A phenylalanine on a loop, flanked by an aspartate and a proline, stands out at this site on a bacterial MBL fold metallo-hydrolase. Every structure and every effect on binding described here is computed, not measured.

Target sequence: MKEAKNRKLLELHLGPIRTNCYLMIRTDKKEALIIDPGDGAAAVAAKLTEEGVTPKAILLTHGHRDHIGAVPELRKHYGIPVYVGEADQEMLGSADKNLSSGLFGETFTMQADKLLKDGDQLELAGFSIRVFHTPGHTPGGCCFYFPEEKVLFSGDTLFCGSVGRTDFPGGSGSALRTSVRRLLKELPGDTEVYPGHEGDTSIEQERRWNPYA

Starting minibinder, 68 residues: QMSAKEFYEYFAEQMQNMVKLLKKMGYLEASEIVKNERKEFMKWYKENKDSADEEEVRKQYRKYPGFM

A model of the two together, with the target as the first chain:
């Protein structure tokens, strides 16, 4: 879903490993949601200005450093709330647990404003969103399902042809397998999946070909 | 703008930093996995350094599940 009536989805590739940041836009409302702004707060802000839209919230799929690096600057600049899965709240405050000590060799911590639980329903920027708590890569990993747009932001739970690793702090292989199978079972096959890394896919494609299906 | 060699050296250093972090936190099996991934990345670079650009280095680095 690149562009549809009153909606637009933009993908930015930010930071050293080009982590995917998504802008989910209501073009009729001139409002947006920011998903996983991992780096490049100025580039995110410039893109929002170019699109003529106001961001209303930041949604984090999980608390690892490469997904959160631009959050404090964007939160301060726009005065908008930050949402994270409740079980990932702790790692936002710990440079070791959020991996910032390893990835960039320097401490990075932050706080979120809203804690998410499985099955939460959000109404933000004119979007209806269902939260899936999908532990395994991290304890508080979440996927954000947009039923009207037929879009899932899967973070590092489900990738095109693979899944997130589970051997880092707070990871669980059995939890990830359950989480992935639940997504593939419960979501409509025509749902487009936008992961934290690499290219998009669909529930139907992963249902057929993912090794964890 | 960093060269392919500079990106390679950066990523290899980040993998070593991750090896150390995981070891510090007591995740010894994960530390060993990242150490072996780093070894394979370094071998790949040695074999491909004459032709790889910075995007190819990033693409190769992202193939290791150690960051996803």

That phenylalanine is target Phe168, and binder Met18, Leu22, Tyr27 and Val34 gather around it. The binder's first helix also lies along the target stretch from Asp96 to Phe104, while its second pairs Glu37 with target Arg165. The third meets target Pro16, Ile17, Arg18 and Glu198, then gives way to a short tail. Each variant mutates the best design so far and is compared with it.

L21I with R62E is predicted to diminish binding sharply. Binder Leu21, in the first helix, rests against target Asp96, Leu99, Ser101 and Gly102, while binder Arg62, in the third, forms a salt bridge with target Glu198. The variant has no reliable modelled pose. Glutamate may repel Glu198, and beta-branched isoleucine may fit less well, but their effects cannot be separated.

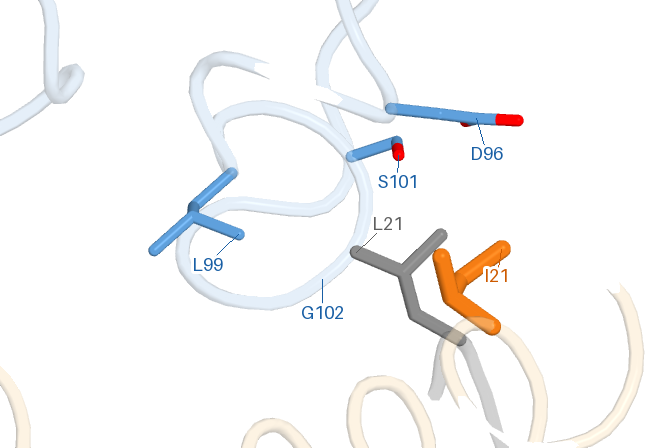
L21I, with the old side chain gray, the new one orange, and target Asp96, Leu99, Ser101 and Gly102 blue. In every panel, a dashed line is a polar contact in that particular model; the text counts only contacts that most of the models share.

Together, A30K, R62K and F67P are predicted to diminish binding. In the second helix, Lys30 gains a salt bridge to target Asp167 but brings its positive charge near target Arg165. Lys62 keeps the bridge to target Glu198, and Pro67 in the tail touches target Leu99 and Phe168 as well as Leu103. Charge repulsion, or the loss of binder Gln14's hydrogen bond to the target Phe104 backbone, may outweigh these gains.

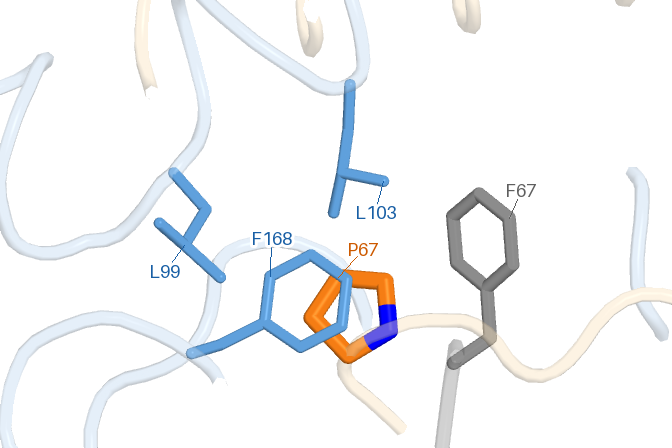
F67P beside target Leu99, Leu103 and Phe168.

The pair E54P and F67M leaves predicted binding about the same. Binder position 54, in the third helix, has no lasting target contact as either residue. Met67 only grazes target Leu103, where phenylalanine packs, suggesting that this packing is dispensable. The starting design stays in place.

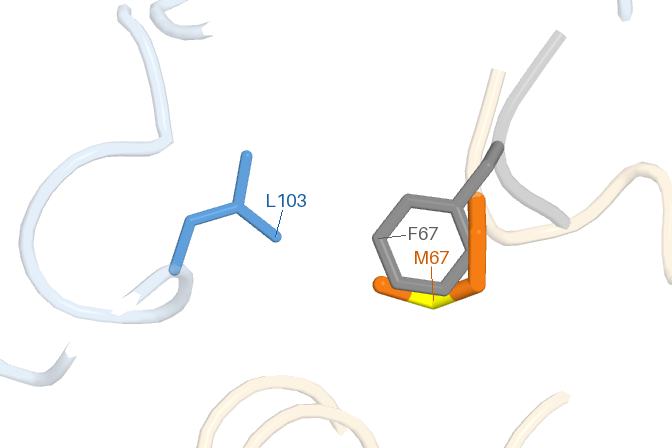
F67M next to target Leu103.

A variant with L21K, E55Y and R62N is predicted to diminish binding greatly. It puts a charge in place of Leu21's packing surface and removes two third-helix salt bridges, from Glu55 to target Arg18 and from Arg62 to target Glu198. Any of these could matter, and no dependable pose emerges to distinguish them.

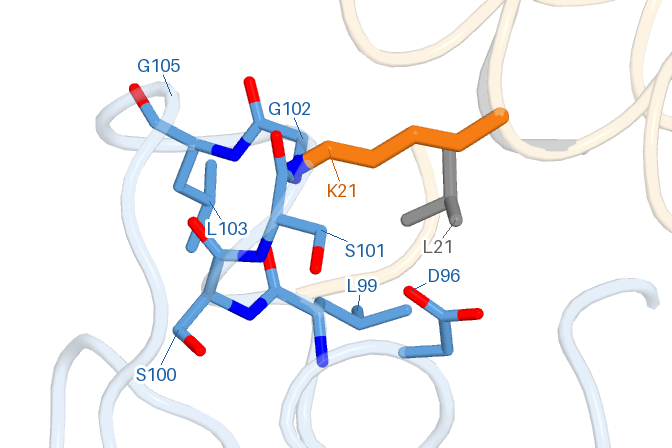
L21K laid onto the earlier design's pose, near target Asp96, Leu99, Ser101 and Gly102.

Combining S3T, A52V and F67M is predicted to boost binding. Binder loop positions 3 and 52 make no steady target contact before or after. Residue 67 moves from target Leu103 to Phe159, whose ring can suit a flexible, sulfur-containing side chain. The nearby binder backbone gains hydrogen bonds to target His62, Arg165 and His197, although binder Met68 loses its contacts with Phe159 and Arg165. A reseated tail may explain the gain, but F67M brings none alongside E54P, so it cannot take sole credit. All three mutations are carried forward.

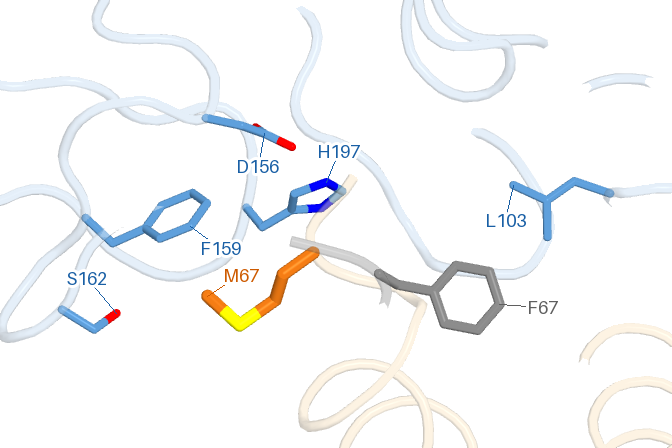
F67M among target Leu103, Asp156, Phe159, Ser162 and His197.

Y64W makes little difference to predicted binding and is not kept. This third-helix residue hydrogen-bonds to target Arg165 through its backbone, which it does with either aromatic side chain.

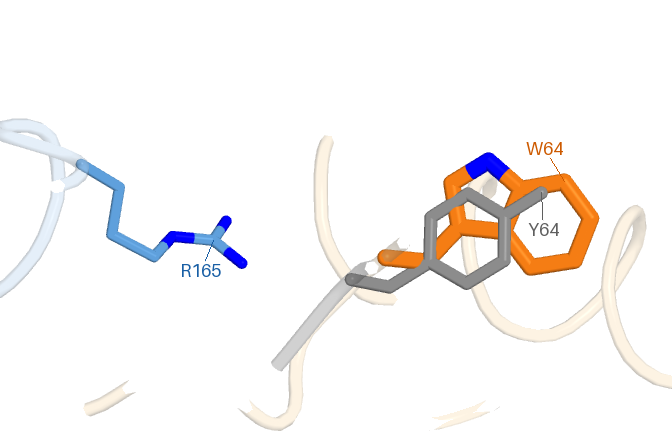
Y64W beside target Arg165.

On its own, Y27I is predicted to diminish binding severely. Binder Tyr27, in the loop after the first helix, lies against target Pro169, and the isoleucine variant cannot be placed with confidence. Aromatic rings stack well on proline, so the missing flat face is a plausible cause, though a branched residue might also distort the loop.

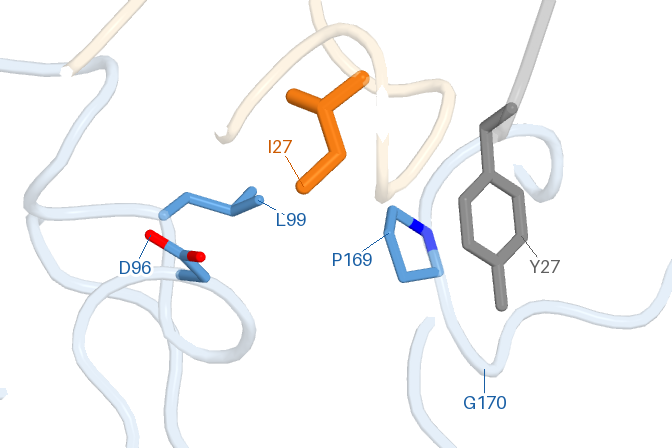
Y27I laid onto the earlier design's pose, with target Asp96, Leu99, Pro169 and Gly170.

Y10F plus L21E is predicted to diminish binding by a wide margin. In the first helix, Tyr10 touches target Pro16 and Phe104, and phenylalanine keeps its ring while dropping the hydroxyl. Glu21 would put a negative charge beside target Asp96 and sacrifice hydrophobic contact with Leu99. That seems the likelier cause, but neither mutation is isolated and the variant's pose is uncertain.

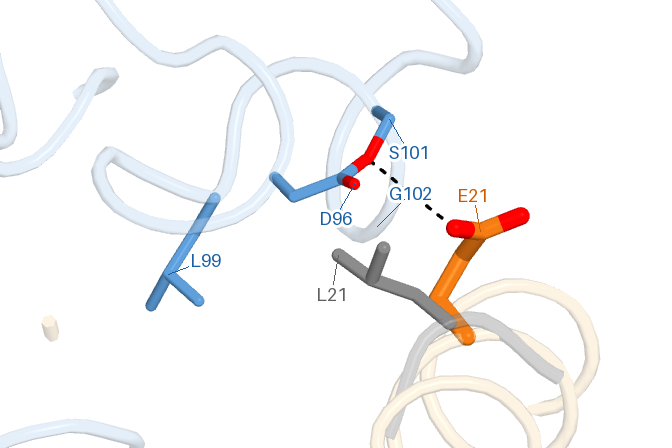
L21E near target Asp96, Leu99, Ser101 and Gly102.

Introducing Q14Y, M18Y and R62E is predicted to diminish binding steeply. In the first helix, Gln14 hydrogen-bonds to the target Phe104 backbone, and Met18 fits against target Leu99, Gly102 and Leu103. Two rigid tyrosines may crowd this surface, while Glu62 again reverses the charge facing target Glu198. Without a trustworthy pose, these remain inferences from the old contacts.

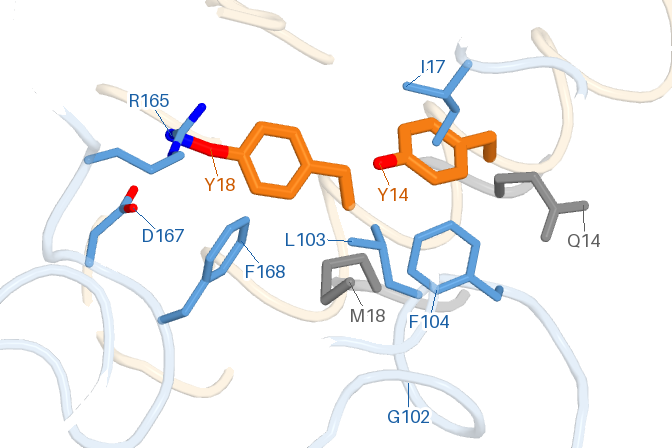
M18Y and Q14Y amid target residues including Gly102, Leu103, Phe104 and Phe168.

The single mutation Y61F is predicted to diminish binding. Both rings pack against target Ile17 from the third helix, so the direct contact does not explain the result. Elsewhere, some contacts form, but binder Phe11, Met18 and Leu22 lose touch with target Ile17, Gly102 and Pro169 respectively, perhaps reflecting a less favorable seating of the first helix.

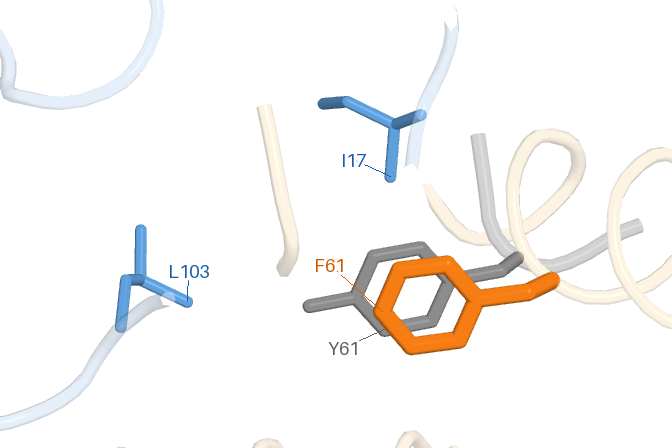
Y61F beside target Ile17 and Leu103.

I33T and P65M together are predicted to boost binding. Binder position 33, in the second helix, only skims target Arg165 and Asp167 either way. At the end of the third helix, Pro65 hardly reaches target Arg165, whereas Met65 packs against target Phe168. The hydrophobic contact, or a backbone freed from proline's ring, could help, though neither mutation is tested alone. Both join the best design so far.

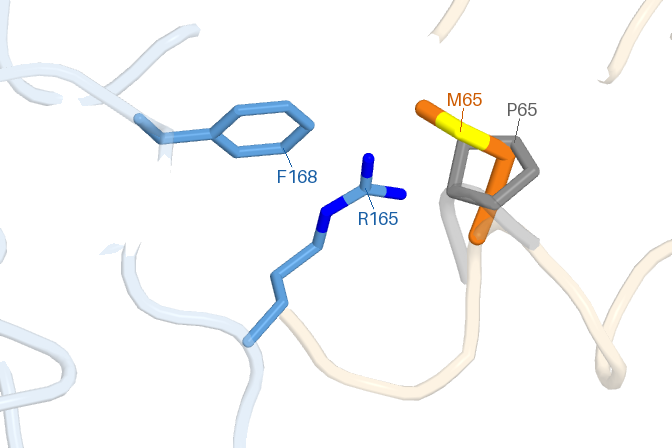
P65M with target Arg165 and Phe168.

With the reversions T33I and M67F, predicted binding is essentially unchanged. Binder residue 33 stays at the fringe, while Phe67 keeps the contact with target Phe159 and adds His197 and Glu198. Nearby backbone hydrogen bonds rearrange, and the extra packing brings no net benefit. The binder retains Thr33 and Met67.

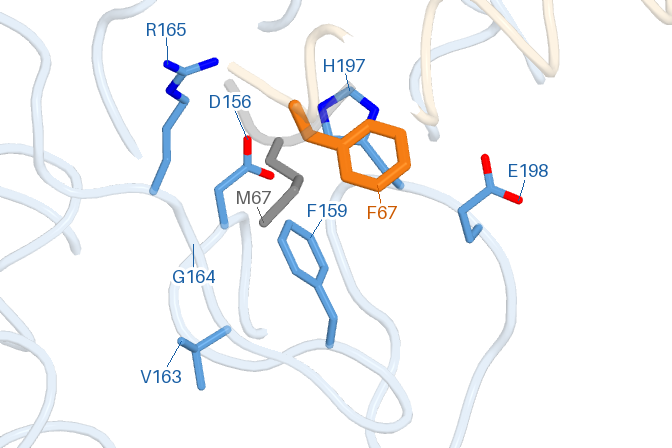
M67F among target residues including Phe159, Arg165, His197 and Glu198.

A variant carrying Q14W, N17L and R58W is predicted to diminish binding. In the first helix, Trp14 and Leu17 both gain packing against target Leu103, but the hydrogen bond to the target Phe104 backbone disappears. In the third, Trp58 bonds to the backbone of target Ile17 instead of Pro16, while binder Tyr61 loses its packing, and Arg62 its hydrogen bond, to that isoleucine. Hydrophobic bulk appears to be a poor trade for these contacts.

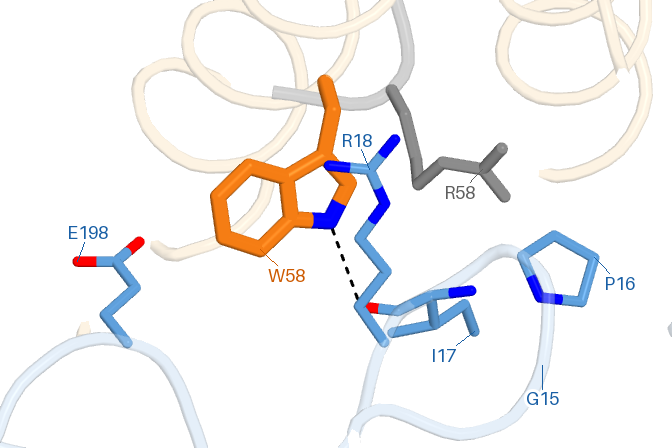
R58W near target Gly15, Pro16, Ile17, Arg18 and Glu198.

K63R is predicted to boost binding and is carried forward. Neither lysine nor arginine makes sustained target contact from this third-helix position. The backbone hydrogen bond to target Arg165 passes from binder Tyr64 to Met65, which leaves target Phe168, and binder Gly66 loses its bond to target His197. These changes offer no clear explanation for the gain.

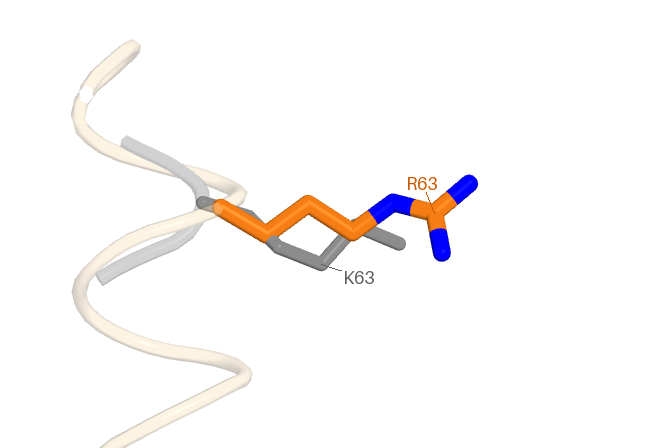
K63R, with no target residue close enough to be drawn.

Pairing L22F with R58Q is predicted to diminish binding. In the first helix, Phe22 keeps leucine's contacts with target Phe168 and Pro169 and adds Leu99. However, binder Ala30 and Val34 come away from target Asp167 and Phe168, as though the larger ring props up the second helix. Gln58 preserves the bond to the target Pro16 backbone and removes a like charge near target Arg18, making it the less obvious suspect, though it is not ruled out.

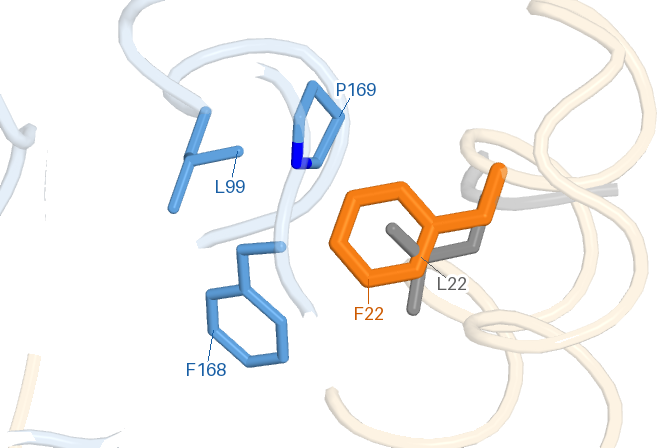
L22F against target Leu99, Phe168 and Pro169.

M68Q has no appreciable effect on predicted binding and is not adopted. The binder's terminal Met68 packs against target Glu198 and bonds through its backbone to target Ser162, whereas glutamine merely brushes these and Phe159. The tip of the tail probably contributes little.

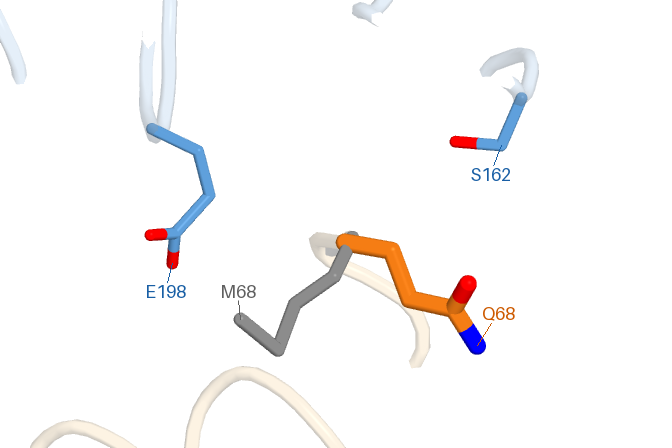
M68Q beside target Ser162 and Glu198.

The best design overall carries S3T, I33T, A52V, K63R, P65M and F67M, which together are predicted to boost binding greatly over the start, with a confidently modelled interface.

Final sequence: QMTAKEFYEYFAEQMQNMVKLLKKMGYLEASETVKNERKEFMKWYKENKDSVDEEEVRKQYRRYMGMM

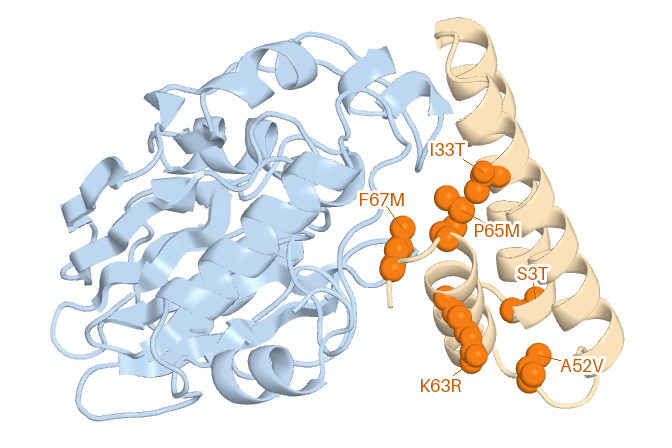
The whole final complex, with the target pale blue, the binder pale orange and side chains that differ from the start as orange spheres.

The predictions favor a binder that covers target Leu99, Leu103, Phe168 and Pro169 with medium-sized hydrophobic side chains, here Met18, Leu21, Leu22, Met25 and Val34. Aromatic rings flank this patch: binder Tyr10 and Phe11 on target Pro16, Tyr27 on target Pro169, and Tyr61 on target Ile17. Single mutations support tyrosine at both 27 and 61. The favored designs also keep binder Gln14's hydrogen bond to the target backbone, and pair binder Lys24, Glu37, Glu55 and Arg62 with target Asp96, Arg165, Arg18 and Glu198 respectively.

On the evidence of combined mutations, the predictions disfavor charge or beta-branching at binder position 21, loss of the positive charge at 62, and bulky aromatics at 14, 18, 22 and 58. They allow more freedom from position 63 onward, where every improving variant has a mutation. There they favor Arg63 and, less specifically, methionine at 65 and 67, with the main interface side chains left intact.